Researcher: The target is a bacterial dUTP diphosphatase.

Target sequence: MIRYSKVRDVKDIERGTPKSAGLDFFVPNDVMTITLEGGERALIPSGIRAQIPEGHALIFFNKSGVGSKFGLDILACVVDEDYQGEIHLNVVNTGNDTVYIGPGMKLVQGVLIPVLYSKPMLVSDGELFTSETERGAGGFGSTNKEG

Starting binder: MTRAEALELAEAFIAEFPTIEEAIGEATDEYDEIDDDGLELTFYRVEFEGHTISVAELDPDDVGYNAPALLRVDGIEALVLPLEGEPKVQLLRN

Computed backbone of the complex, before any changes:
């Protein structure tokens, strides 16, 4: 369960089907129509604040299907667990035709994904695999399935 | 036709037919297609200003957009978007 609140007049976030990976997010009704020419971008308030569950992040993707023909893509939309503000949606017009973004539009989907908070540790390159390596005896081609 | 010409024609079309029901009511023919999600879409052919415009009624729940209609003319597709009580035509990327 993800708890959320609305800070603008906006449709409730919802799944398209019970098994859809993403929650649909909508443009609030108080957002004036945005006209994006090719290559332009917009930062759109979602009207939503969300309590993201411990050990998760909310990650945004464009809509599938006709969405690829729409020409809008998502720029860098990760919402961290400790963010408590209004979620903002960063989109870009990757096509050549004018795109309109207006009130009530089903804009993007957000997927709740478990994450590990691993601490990065810098080591020397010569020390990186000294303890264990999966390719041990196979230097070139003995286990070579990767591209 | 050019994409600019298709946009102008589609804008004139929605000005002449303010509702999708009104546009479909002028149809002379219809045909079905399967969309990218495997759903059948019915297109209605409407003659307008010397062109054939194909119109499909959309269900936002099925297509993931809040758009009532998909227009097609000369292989160019466009969505009719309900913006602030004045619908807009938006060409789709090929």

Modeller: Every structure and outcome here is a computed prediction, untested by experiment.

Researcher: The first mutant changes the binder's N to K at position 66, E to D at 84, Q to W at 90 and R to I at 93. What happens?

Modeller: It is predicted to be very harmful, so the starting design remains the incumbent, our best so far. Originally, these four residues hydrogen-bond to the target's G104, T33, Y100 and T94, respectively. The mutant cannot be placed reliably, and no single mutation can be blamed.

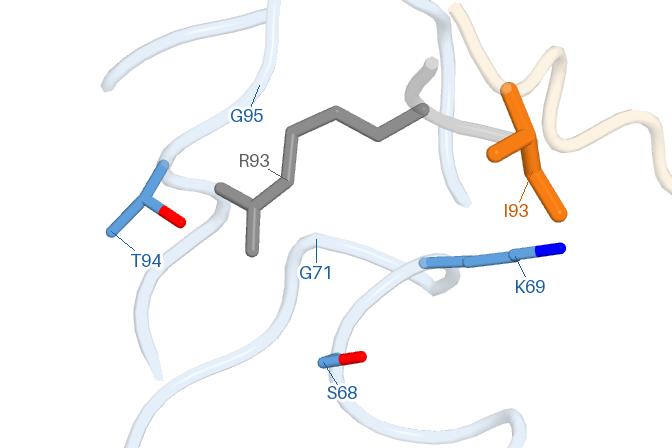
R to I at position 93 near target K69, G71 and T94, overlaid on the earlier pose, with the old side chain gray, the new orange and the target blue. Here and below, any dashes link polar atoms that lie close in one sampled model; the discussion ignores those that don't recur across predictions.

Researcher: What about L to A at position 7, Y to R at 44, Y to P at 65 and P to R at 87?

Modeller: That is predicted to destabilize the complex. Of the four, only Y65 has steady contacts, against target V66 and F70. Proline removes that ring and constrains the loop, which may contribute, though the new binding arrangement is uncertain.

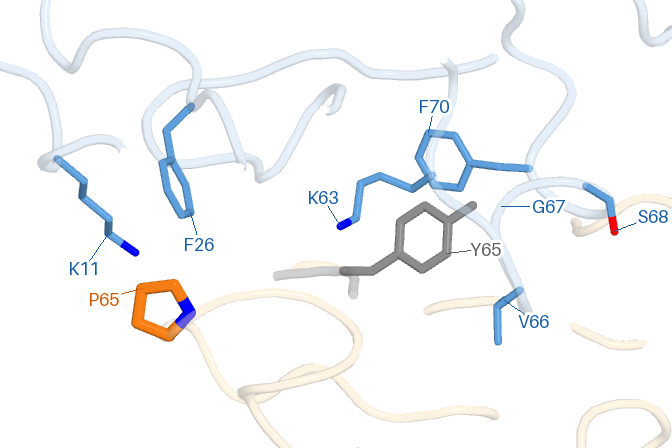
Y to P at position 65, overlaid near target V66 and F70.

Researcher: And Q to K at position 90 alone?

Modeller: It is predicted to be severely damaging. Q90 rests against target V99 and hydrogen-bonds to the backbone of target Y100. Its neutral amide can both donate and accept hydrogen bonds, so it probably suits this spot better than charged lysine, which only donates.

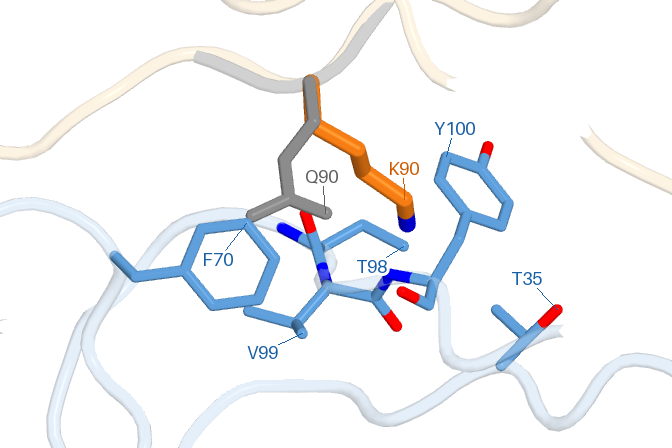
Q to K at position 90, overlaid near target V99 and Y100.

Researcher: Take N to D at position 66, E to H at 77, E to P at 84 and L to V at 91.

Modeller: Strong destabilization is predicted, with no dependable placement. In the incumbent, E77 forms a salt bridge with target K69, L91 touches target D97, and N66 and E84 supply hydrogen bonds. Histidine lacks the negative charge and proline the polar side chain, so several losses may add up.

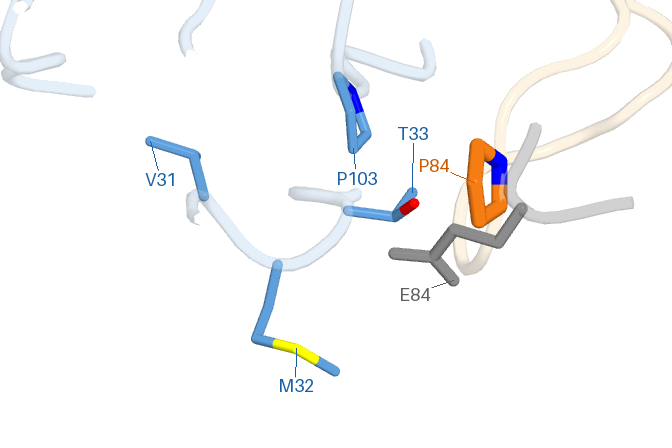
E to P at position 84, overlaid near target M32 and T33.

Researcher: How about D to Y at position 36, E to D at 84, K to E at 88 and Q to E at 90?

Modeller: Together they are predicted to be very harmful. D36 only grazes the target, but K88 and Q90 both engage target Y100. Two carboxylates there may be costly to shield from water, and the shorter D84 may miss target T33.

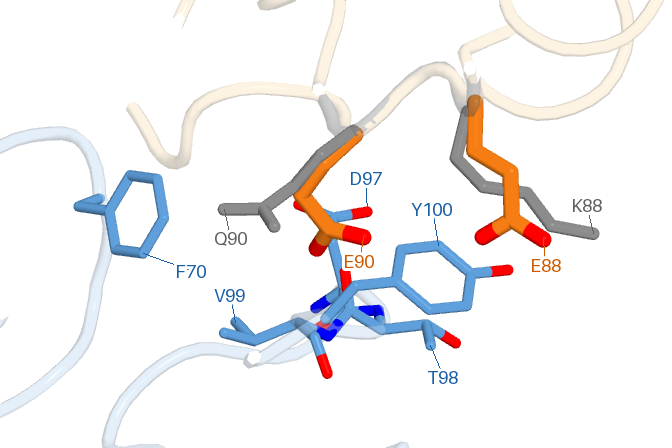
Q to E at position 90 and K to E at 88, overlaid near target V99 and Y100.

Researcher: What does Y to L at position 65 do?

Modeller: It is predicted to be helpful, and this mutant becomes the incumbent. Where tyrosine lies against target V66 and F70, leucine meets target G104 and M105. The binder's V63 and G64 gain backbone hydrogen bonds to target K106 and K11, and its L81 reaches target M105. Binder L83 leaves target Y100, and binder E84 loses its bond to target T33. The smaller side chain seems to let the loop settle differently, outweighing those losses.

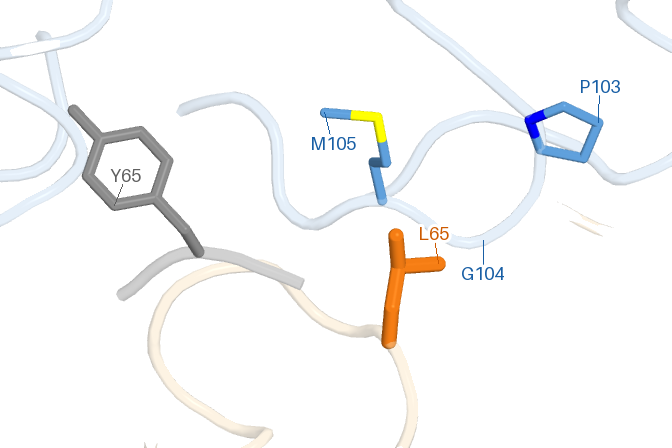
Y to L at position 65 near target G104 and M105, with the old binder overlaid on the new pose.

Researcher: And P to E at position 60?

Modeller: It is predicted to be harmless but no real improvement, so it is not kept. P60 has no steady contact in the incumbent, while glutamate forms a salt bridge with target K11. Competition from water may offset that gain.

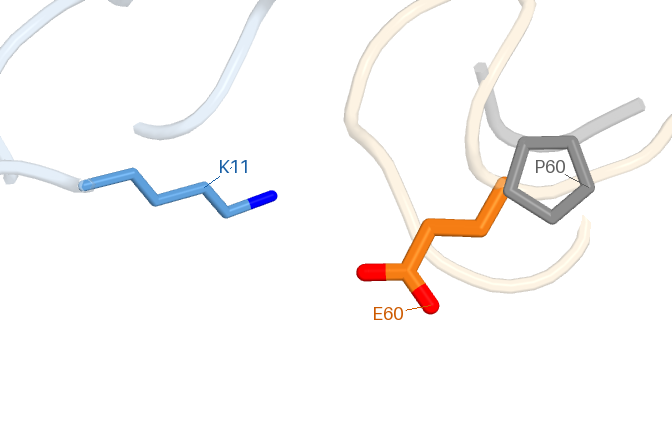
P to E at position 60 beside target K11.

Researcher: Consider L to S at position 79, K to Y at 88, Q to F at 90 and R to W at 93.

Modeller: That set is predicted to be highly damaging. L79 covers target F70, which small, polar serine would do poorly. The aromatic replacements may also disrupt the contacts of K88 and Q90 with target Y100, and of R93 with target T94.

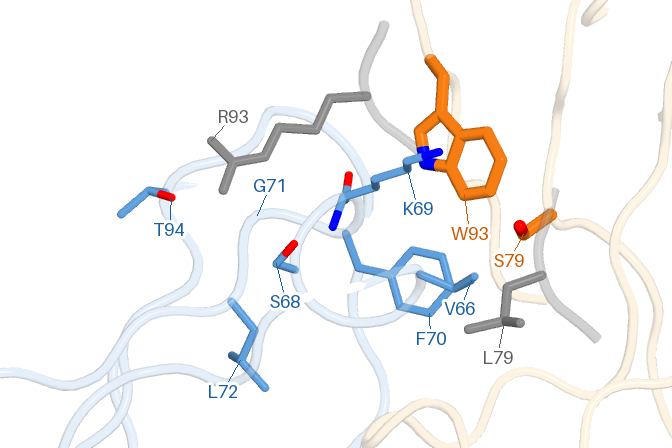
R to W at position 93 and L to S at 79 near target K69, F70 and T94.

Researcher: What of D to E at position 36, G to P at 64, L to Y at 81 and V to I at 89?

Modeller: They are predicted to destabilize the complex greatly. D36 and V89 make little contact. G64, however, bonds through its backbone to target K11, and L81 sits against target M105. Proline could distort the loop, and tyrosine could crowd the methionine.

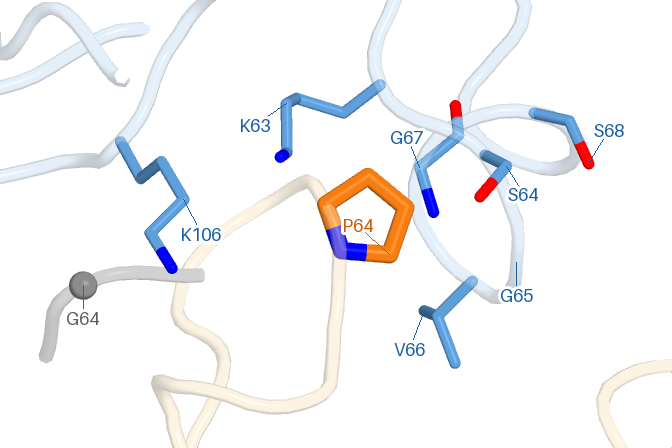
G to P at position 64, overlaid near target G65, V66 and K106.

Researcher: And L to H at position 83?

Modeller: This single mutation is predicted to be very harmful, leaving no reliable binding arrangement. L83 now nestles against target G102 and M105, a patch that presumably prefers an aliphatic side chain to a polar ring.

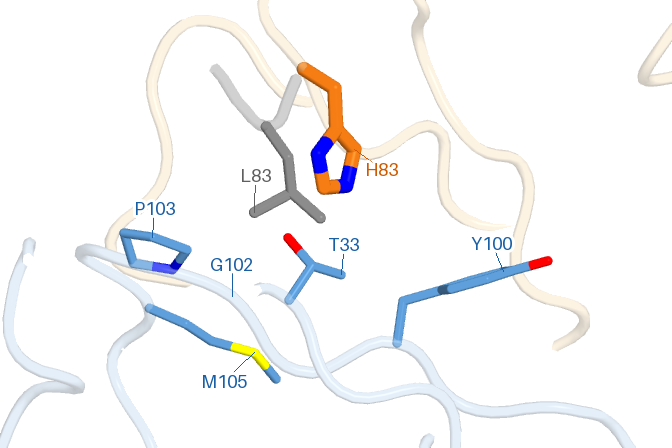
L to H at position 83 near target G102 and M105.

Researcher: How about R to E at position 3, V to L at 63, K to W at 88 and R to K at 93?

Modeller: Severe damage is predicted. R3 pairs with target D97, so reversing its charge could bring repulsion. The other mutations alter residues that contact the target's K106, Y100 and T94, and their effects cannot be separated.

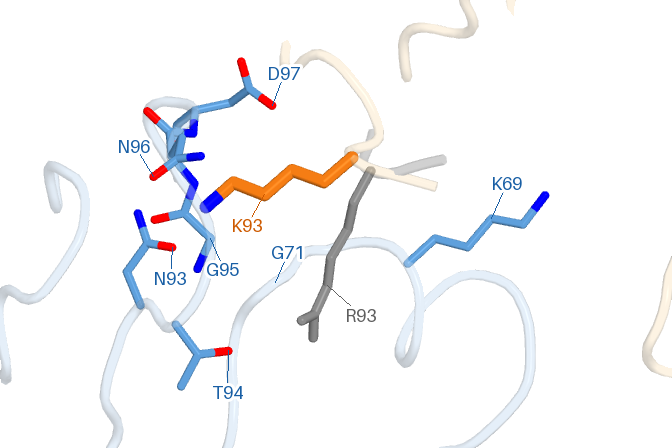
R to K at position 93, overlaid near target K69, G71 and T94.

Researcher: Take R to H at position 3, K to M at 88, Q to W at 90 and L to R at 92.

Modeller: The mutant is predicted to be strongly destabilizing. L92 lies against target K69 and F70, where arginine would put one positive charge beside another. The salt bridge from R3 and the hydrogen bond from Q90 are probably lost too.

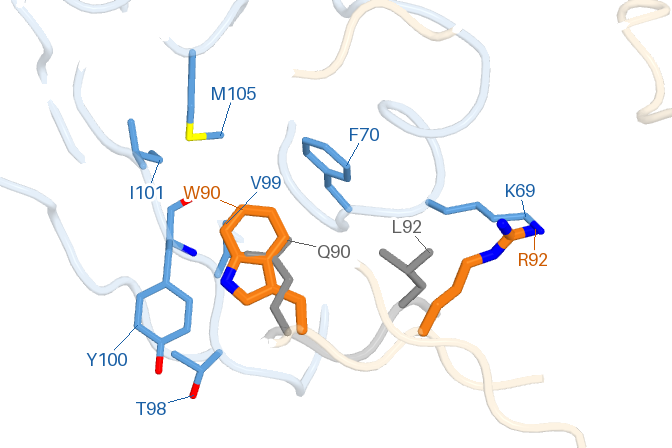
Q to W at position 90 and L to R at 92, overlaid near target K69, F70 and Y100.

Researcher: What about D to P at position 61, G to R at 64, E to Q at 77 and Q to M at 90?

Modeller: These are predicted to be very damaging. D61 and G64 make backbone bonds to target K106 and K11, which may depend on loop shape. Q77 cannot form the salt bridge to target K69, and M90 lacks glutamine's amide.

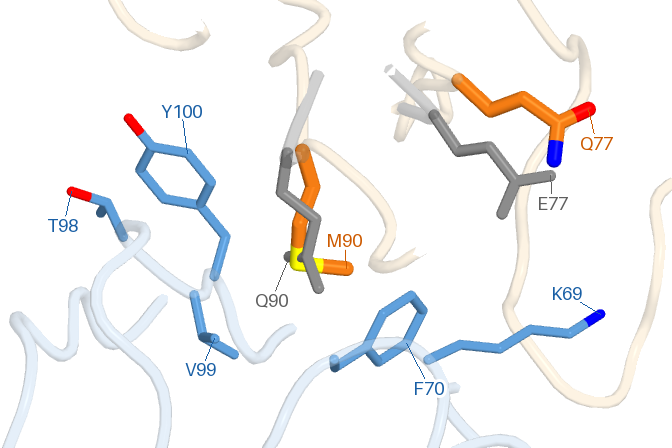
Q to M at position 90 and E to Q at 77 near target K69 and Y100.

Researcher: And D to Q at position 37, L to F at 65, L to Y at 83 and K to R at 88?

Modeller: The combination is predicted to be highly harmful. D37 has no steady contact and K88 touches target Y100, while both leucines meet target M105. Aromatic rings may fit poorly there, though neither is assessed alone.

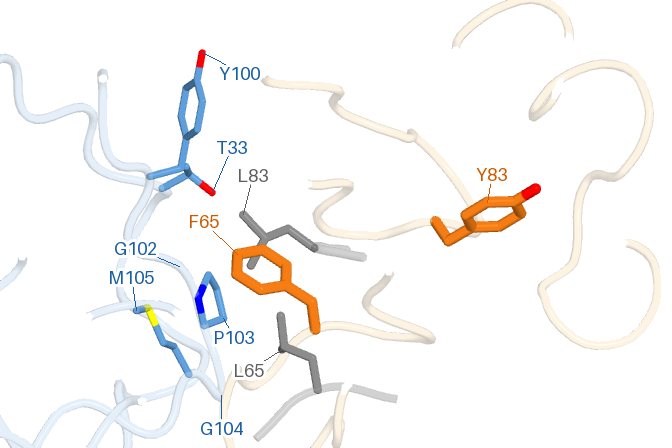
L to F at position 65 and L to Y at 83 near target G102, G104 and M105.

Researcher: What does D to E at position 62 do?

Modeller: It is predicted to be tolerated, with little change, and the incumbent stays. D62 only brushes target V66, whereas the longer glutamate rests on it and bonds to its backbone. Binder L79 also reaches that valine. The contacts do not explain why no benefit follows.

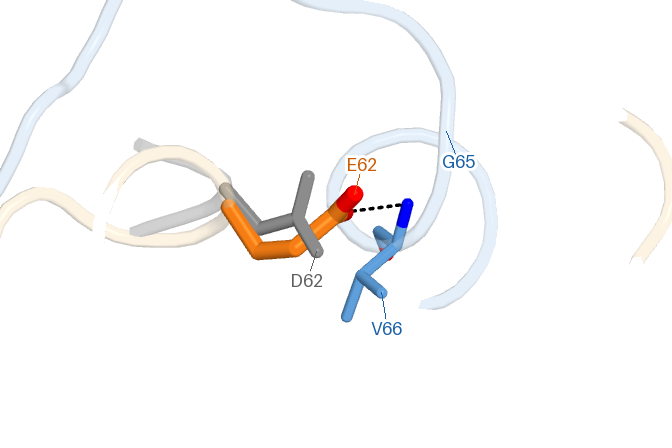
D to E at position 62 beside target G65 and V66.

Researcher: Consider P to E at position 60, P to A at 68, E to Q at 84 and P to R at 87.

Modeller: This mutant is predicted to be advantageous and becomes the incumbent. None of the replaced residues has a steady contact beforehand. Now Q84 lies against target M32 and P103 and hydrogen-bonds to target T33, while E60 pairs with target K11. Binder D37 gains bonds to target S64 and G65, but A68 and R87 make no lasting contact. Neutral Q84 plausibly suits its partly nonpolar surroundings, and E60 alone changes little, but no one mutation can take the credit.

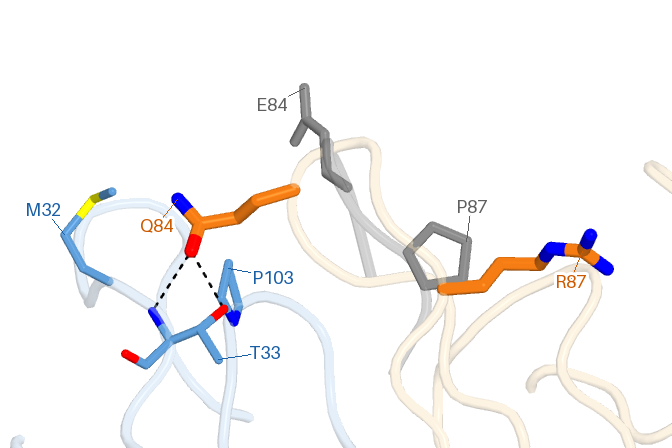
E to Q at position 84 and P to R at 87, with target M32, T33 and P103.

Researcher: How about D to N at position 37, E to D at 60, L to F at 79 and L to P at 92?

Modeller: They are predicted to destabilize the complex severely. Both leucines touch target F70, and a bulkier ring or rigid proline could spoil that fit. N37 and D60 may also weaken the links to target S64 and K11.

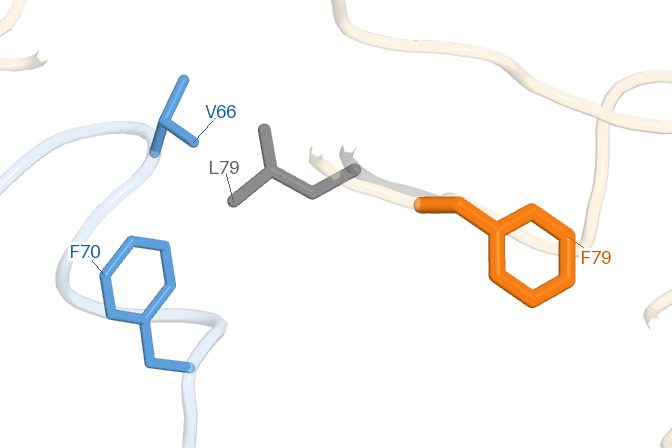
L to F at position 79, overlaid near target V66 and F70.

Researcher: Which design is best overall?

Modeller: The incumbent, carrying Y to L at position 65, P to E at 60, P to A at 68, E to Q at 84 and P to R at 87. It is predicted to be far better than the start, with a confidently modelled interface.

Final sequence: MTRAEALELAEAFIAEFPTIEEAIGEATDEYDEIDDDGLELTFYRVEFEGHTISVAELDEDDVGLNAAALLRVDGIEALVLPLQGERKVQLLRN

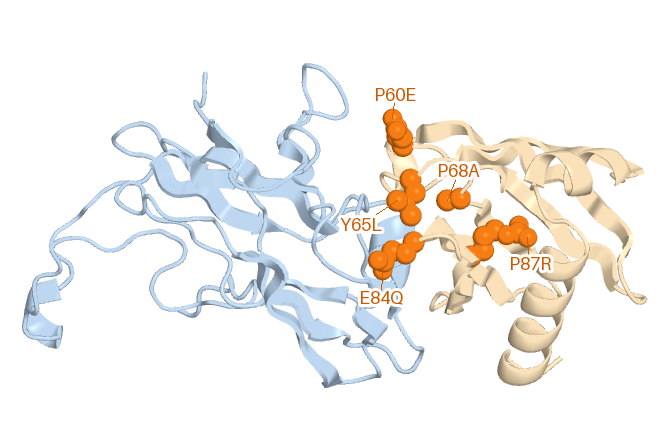
The final complex, with the target pale blue, the binder pale orange and side chains that differ from the start as orange spheres.

Researcher: What does this target want from a binder?

Modeller: The predictions favor leucines at binder positions 65, 81 and 83 around target M105, and at 79 and 92 against target F70. Polar contacts surround them: binder Q90, Q84, D37 and R93 hydrogen-bond to target Y100, T33, S64 and T94, while binder R3, E60 and E77 pair with target D97, K11 and K69. The binder's backbone at 61 and 63 holds target K106.

Single mutations give the clearest support to L65, L83 and Q90, and argue against histidine at 83 or lysine at 90. With less certainty, the combined mutants argue against aromatic rings around target M105, reversed charges and prolines in contacting loops. An added contact alone need not improve predicted binding.